# Shaping a minibinder for a Bursaphelenchus MSP domain

The target is an MSP domain-containing protein from the nematode Bursaphelenchus, possibly just one domain of it. Its site consists mostly of loops, with some strand and helix, and offers hydrophobic side chains, exposed backbone and several charged groups.

Target sequence: MPPKAPTQEKLVPLIDVSPKSQKVAAAGGSFQLQLTSIADKPAAIRIKTSNNEFYRVKPVYQVIKPKEKKTLDVVRIPGPASKDKIIVQSMETREDEEPQDPFKAGCLPIEIHIEITAA

Starting binder, 73 residues: SEVEEELAGYSPEERRAYYYRKNVEMRQSMSKKARALFVRFLEENGLTFESFMRKYSRKEVNEIKEEIEREAQ

Here is the predicted structure of the unmutated complex.
Amino acid sequence: MPPKAPTQEKLVPLIDVSPKSQKVAAAGGSFQLQLTSIADKPAAIRIKTSNNEFYRVKPVYQVIKPKEKKTLDVVRIPGPASKDKIIVQSMETREDEEPQDPFKAGCLPIEIHIEITAA
Amino acid sequence: SEVEEELAGYSPEERRAYYYRKNVEMRQSMSKKARALFVRFLEENGLTFESFMRKYSRKEVNEIKEEIEREAQ
């Protein structure tokens, strides 16, 4: 009788993102998210949104090294009220890699979803 | 494929974690030039990392990696 595997594969987050939810005026506004490393290896970051027409983010790509904190600037373009998401994708990387390179291999990254209410 | 048999019974999230970890392990074992060549190999063959792992046996994956490493030197 083969032994049963004691654990299943699990992803461990590389960063923390705050706040987890944000309100913004549907007519336009801006806010920041804070990204904090919680890993002992560098994390490559890519930002996606559920509603690209009404949000602009900067930077779209960056690297966060251990013990670092970084900000993400988000601008809401005027539009109808909506509930949206900022999707913060991360992958383990090396300091000698460009921040976009880990994402080019078509591997599914670790995702943190930030809820946005535009009202 | 060998990977599909290994992953029988995994949830979608466990399967994602498996492929994520394998990708990180492979990239971390390669030089910067080899990683770029590997990306090109995937693009030229119309593969994602996941489909690459499903398509090739473990032996073939190792052979492809070794060829890319040689080209990178």

All structures and changes in binding described here come from computation, not from laboratory measurement. Each candidate makes replacements in the parent, the best binder so far.

## E14D

Problem: Does E14D, which shortens an acidic side chain in helix 2, change predicted binding?

Solution: Predicted binding is essentially unchanged, so the parent stays. Glu14 only grazes target Gln8 and Glu9, and Asp14 has no lasting contact, so there is probably little to lose.

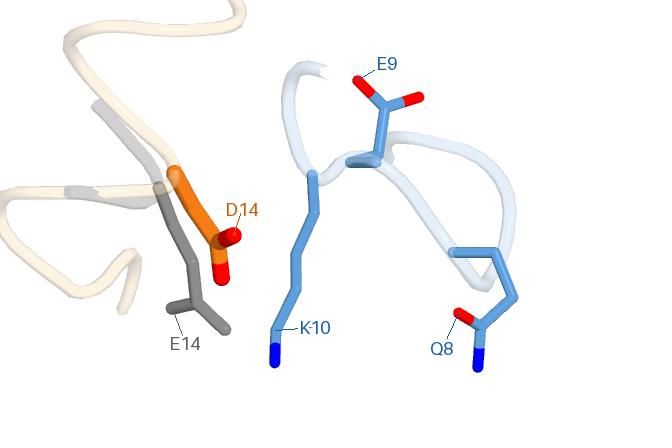
E14D near target Gln8, Glu9 and Lys10, with the old side chain gray, the new one orange and target residues blue. Each close-up shows one of several predicted models, with close polar atoms joined by dashes; the text follows the consensus of the predictions, so the two can differ.

## E14D, N23F, Q28N and E43Q

Problem: What happens when E14D joins N23F and Q28N in helix 2 and E43Q in helix 3?

Solution: Predicted affinity rises, and all four carry forward. Asn23 rests against target Cys107 alone, whereas Phe23 also reaches Met91 and Ala105, a nonpolar patch that plausibly suits a ring. The backbone of Asn28 hydrogen-bonds to target Arg94 as binder Met30 loses that bond. Asp14 and Gln43 merely brush the target. No single replacement can take the credit.

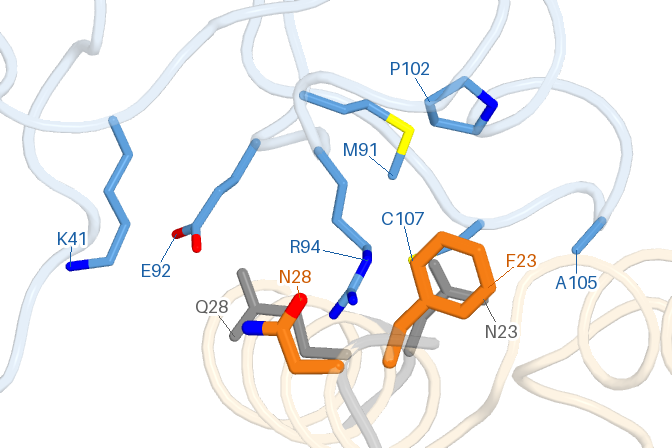
N23F and Q28N with target Met91, Arg94, Ala105 and Cys107.

## F49L

Problem: How does F49L, trading a ring for a branched chain in helix 4, fare?

Solution: It ranks far lower and is dropped. Phe49 shares a backbone-to-backbone hydrogen bond with target Ala105, which Leu49 hardly reaches. Leucine has the same backbone atoms, so the ring may be what holds them in position.

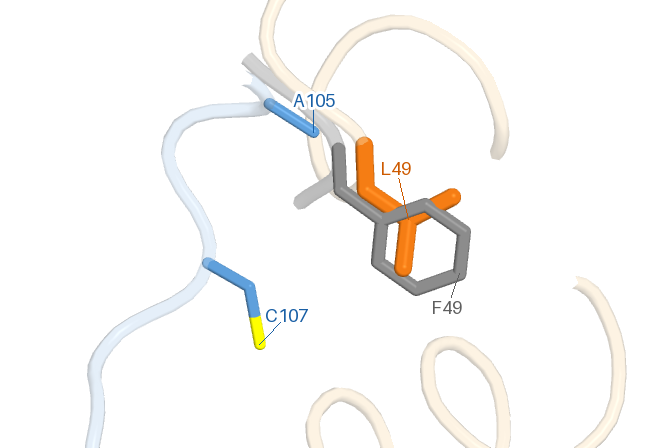
F49L beside target Ala105 and Cys107.

## A8I, Y20F and E50K

Problem: What follows from A8I in a loop, Y20F in helix 2 and E50K in helix 4?

Solution: Predicted binding is greatly reduced, and the parent stays. The candidate cannot be placed reliably, so its contacts are unknown. In the parent, Ala8 and Glu50 make little or no contact, while Tyr20 lies against target Leu11, Met91 and Ile110 and hydrogen-bonds to the Glu92 backbone. Losing its hydroxyl is a plausible but unproven cause.

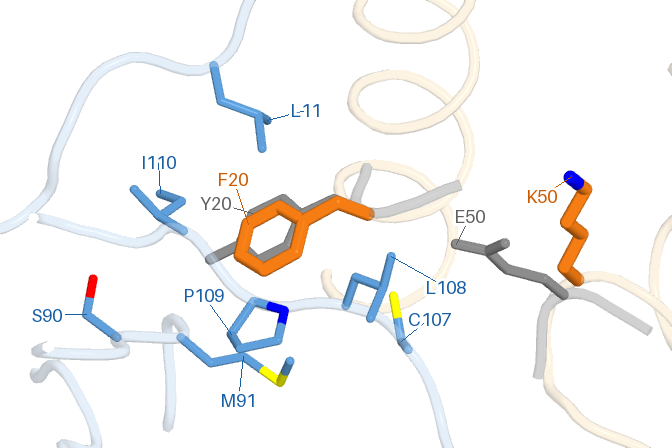
Y20F and E50K with target Leu11, Met91, Leu108 and Ile110.

## E5F, G9D, N28W and L42E

Problem: Where does a candidate with E5F, G9D, N28W and L42E, spread from helix 1 to helix 3, rank?

Solution: Far below the parent, which is retained. Phe5 gains contact with target Lys4, Ala5 and Pro6, Asp9 skims that stretch, and Trp28 spreads over target Lys41, Thr93 and Arg94. However, Glu42 trades leucine's packing against target Ala105 for a hydrogen bond to the Gly106 backbone, and binder Thr48 and Phe49 lose their hold on that loop. These losses may outweigh the added surface.

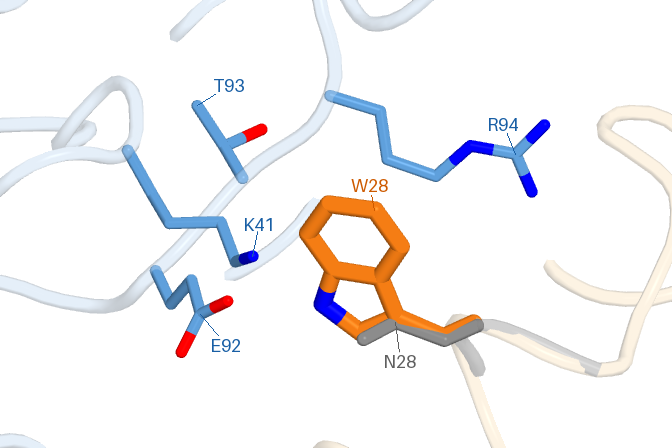
N28W among target Lys41, Glu92, Thr93 and Arg94.

## F23Q

Problem: What does F23Q, putting an amide in helix 2, do?

Solution: Predicted affinity falls, so Phe23 stays. Gln23 still meets target Met91 and Cys107 and adds a hydrogen bond to the Leu108 backbone, but loses Ala105. Covering this nonpolar patch seems worth more than the extra bond.

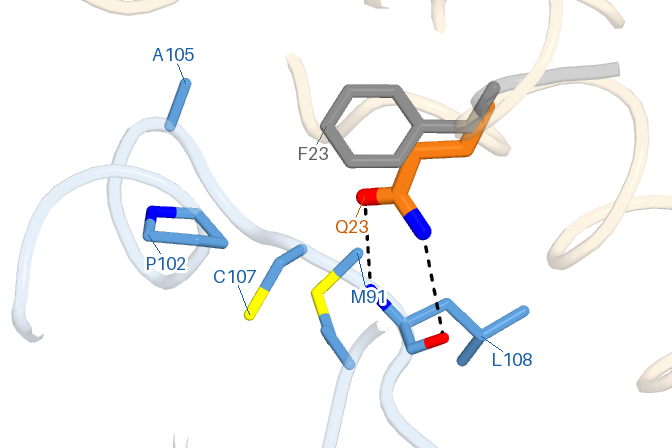
F23Q with target Met91, Ala105, Cys107 and Leu108.

## R16K

Problem: Does R16K, exchanging one positive residue for another in helix 2, matter?

Solution: It outperforms the parent in silico and takes its place. Both residues lie against target Leu108 and hydrogen-bond to the Pro109 backbone, so the contacts leave the gain unexplained.

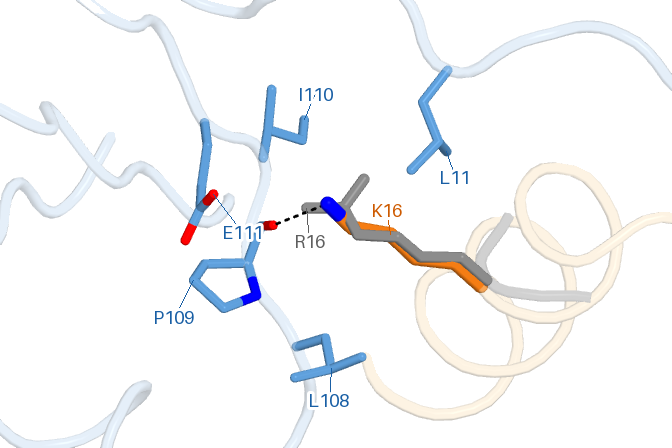
R16K beside target Leu108 and Pro109.

## E63R

Problem: What comes of E63R, a charge reversal in helix 5?

Solution: The ranking is about level, and the parent stays. Neither side chain steadily touches the target, which probably explains the tolerance, although binder Asn28 loses its backbone bond to target Arg94.

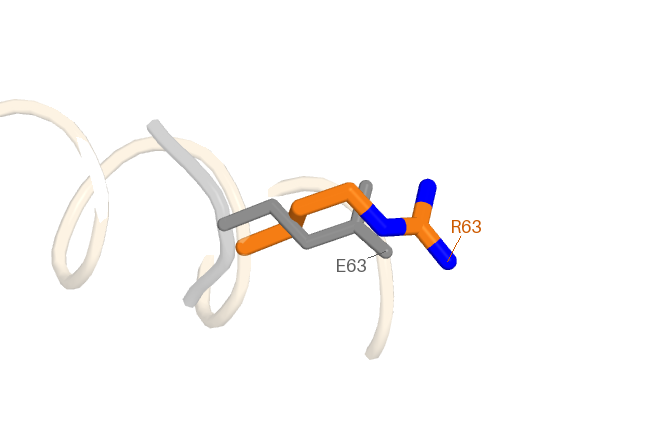
E63R, with no target residue close enough to draw.

## E13D, D14Q, R35Q and T48L

Problem: How do E13D and D14Q in helix 2 combine with R35Q in helix 3 and T48L in a loop?

Solution: Predicted affinity falls sharply, and none is kept. Arg35 forms salt bridges with target Asp96 and Glu97, which neutral Gln35 cannot replace. Leu48 loosens the contact with target Gly106, and binder Arg21 loses its bonds to the target backbone. Gln14 gains target Pro6, while Asp13 stays off the interface. The missing charge is a likely contributor.

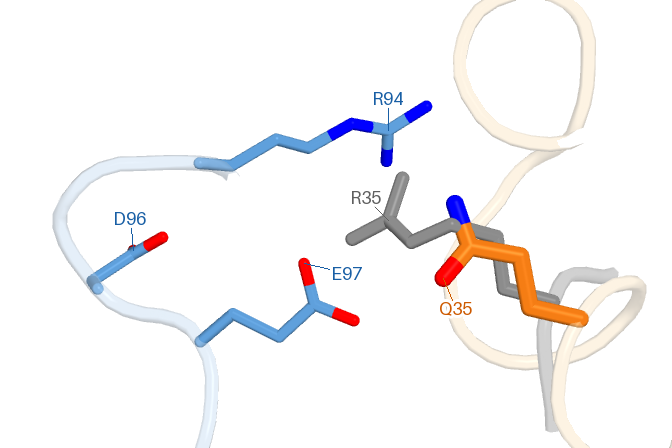
R35Q facing target Arg94, Asp96 and Glu97.

## A17L, R35H and L42M

Problem: What about A17L in helix 2 with R35H and L42M in helix 3?

Solution: This candidate heavily underperforms in silico and is discarded. His35, shorter and mostly uncharged, loses both salt bridges. Ala17 nestles against target Leu11, but Leu17 only grazes Lys10, perhaps for lack of room. Met42 preserves the contact with target Ala105, making the other two replacements likelier causes.

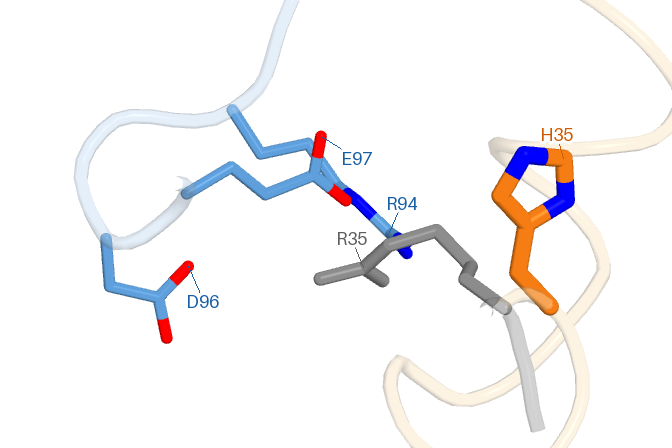
R35H with target Arg94, Asp96 and Glu97.

## K16R, K32P and E67R

Problem: How does predicted binding respond to K16R, K32P and E67R, in helices 2, 3 and 5?

Solution: It is reduced, and the parent stands. Arg16 keeps the same contacts but reverses an earlier gain. Lys32 hydrogen-bonds to the backbone of target Asp96, whereas proline has no donor and loses contact. Both may contribute, while position 67 remains away from the target.

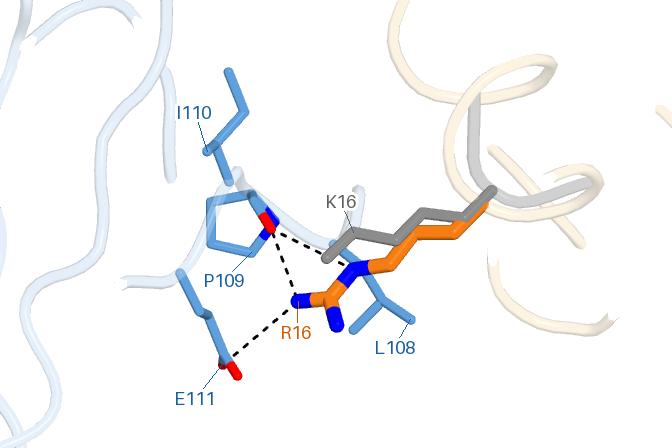
K16R next to target Leu108 and Pro109.

## V24K, N28E and R35M

Problem: What results when V24K, N28E and R35M rearrange charge across helices 2 and 3?

Solution: The candidate ranks lower and is set aside. Lys24 keeps valine's contact with target Glu92 and adds a salt bridge, but Glu28 replaces a hydrogen bond to that same acid with a nearby negative charge. Met35 loses target Asp96 and Glu97. One new bridge apparently cannot repay these costs.

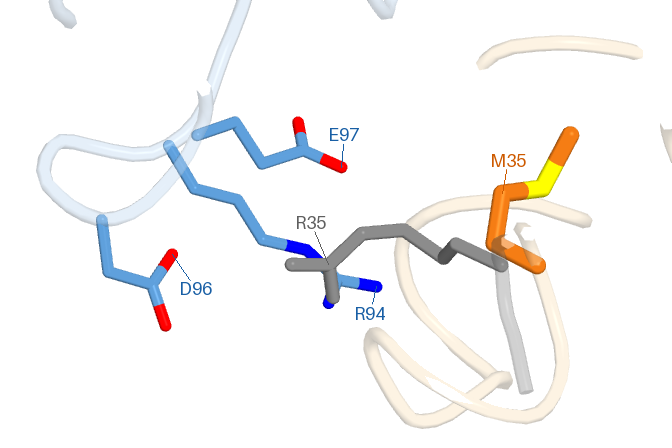
R35M near target Arg94, Asp96 and Glu97.

## R21E, F23Q and Q43E

Problem: Which way do R21E and F23Q in helix 2, with Q43E in helix 3, move predicted affinity?

Solution: Steeply down, so the parent remains. Arg21 hydrogen-bonds to the backbone of target Glu9 and Lys10, while Glu21, unable to donate such bonds, disengages. Gln23 again lacks target Ala105, which Glu43 now touches. The binder shifts, and its Lys16 loses target Leu108 and Pro109. F23Q is unfavorable alone, and R21E probably adds to the cost.

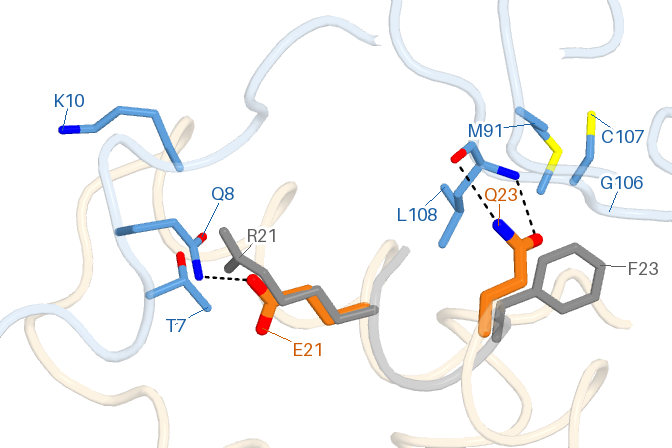
F23Q and R21E with target Lys10, Met91, Cys107 and Leu108.

## Y20R, R21M and R35W

Problem: What is the effect of Y20R and R21M in helix 2 with R35W in helix 3?

Solution: Predicted binding is much reduced, and none carries forward. Arg20 retains target Met91 and Ile110, but loses Leu11 and bonds to the backbone of Leu108 instead of Glu92. Met21 touches target Lys10 without hydrogen bonds, and Trp35 offers a hydrogen bond to target Glu97 in place of salt bridges. The binder shifts, plausibly because several anchors change together.

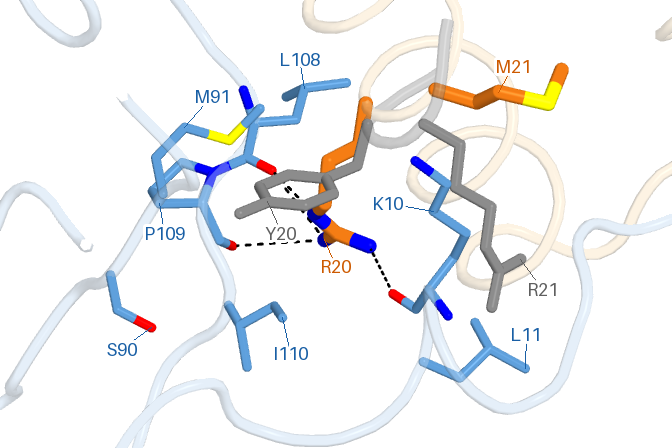
Y20R and R21M with target Lys10, Leu11, Met91 and Ile110.

## A17Q, R21Q, R27I and K32P

Problem: How do A17Q, R21Q and R27I in helix 2 fare alongside K32P in helix 3?

Solution: The candidate ranks far lower, leaving the parent in place. No dependable binding arrangement emerges, so only the old contacts offer clues. Ala17 sits on target Leu11, Arg21 and Lys32 bond to target backbone, and Arg27 pairs with target Glu97 while resting on Pro102. Removing three positive charges beside acidic loops may be the trouble.

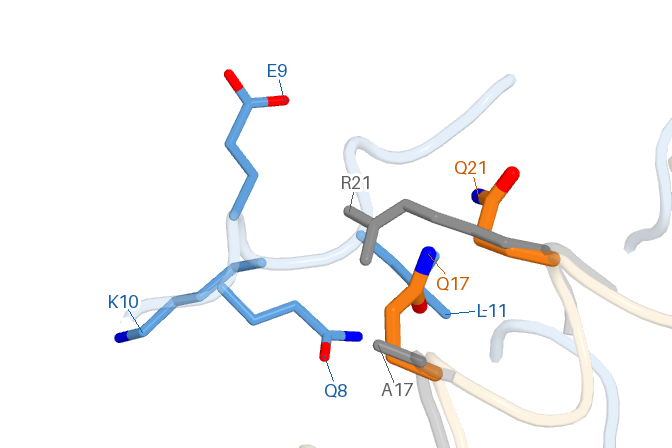
R21Q and A17Q, laid onto the parent's pose, with target Gln8, Glu9, Lys10 and Leu11.

## Y10W, K16H and E50D

Problem: What follows from Y10W in a loop, K16H in helix 2 and E50D in helix 4?

Solution: Predicted binding is improved, and all three are kept. Tyr10 only skims target Gln8, whereas the larger Trp10 settles against Pro6 and Gln8. His16 retains lysine's contacts, adding target Leu11 and a hydrogen bond to the Leu108 backbone. Asp50 makes only glancing contact, and binder Phe49 gains target Cys107. The two new rings plausibly help, though neither is tested alone.

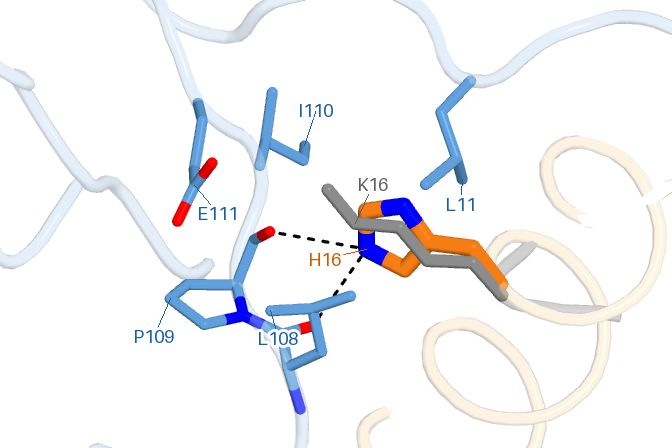
K16H with target Leu11, Leu108 and Pro109.

## What this target wants

The best design carries Y10W, E14D, R16H, N23F, Q28N, E43Q and E50D. It ranks far above the start, and its interface is predicted with confidence.

Final sequence: SEVEEELAGWSPEDRHAYYYRKFVEMRNSMSKKARALFVRFLQENGLTFDSFMRKYSRKEVNEIKEEIEREAQ

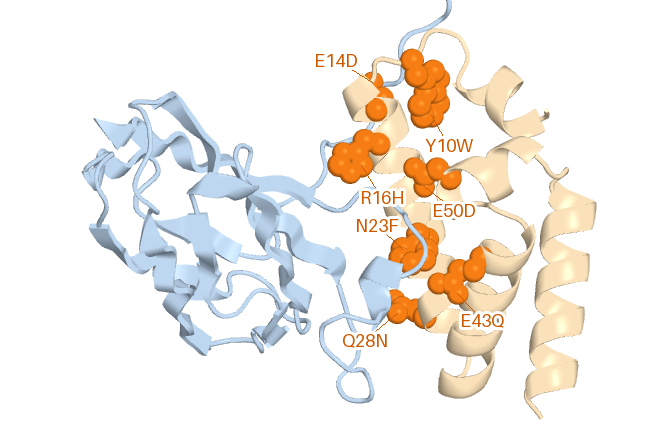
The final complex, with the target pale blue, the binder pale orange and side chains that differ from the start as orange spheres.

The predictions favor rings on binder helix 2 covering nonpolar surface: His16 on target Leu11 and Leu108, Tyr20 on target Leu11, Met91 and Ile110, and Phe23 on target Met91, Ala105 and Cys107. Small Ala17 fits alongside and Trp10 extends the edge, while Leu42, Thr48 and Phe49 hold the target loop around Ala105.

They also favor long, positive side chains around this core, with Arg21 and Lys32 bonding to target backbone, and Arg27 and Arg35 pairing with the acidic loop containing target Asp96 and Glu97.

The clearest things to avoid are glutamine at binder position 23 and leucine at 49, each tested alone, and arginine at 16 ranks below lysine. Combined replacements suggest, less firmly, that predicted binding also suffers from enlarging Ala17, removing the Tyr20 hydroxyl, making position 42 acidic or stripping away those positive anchors.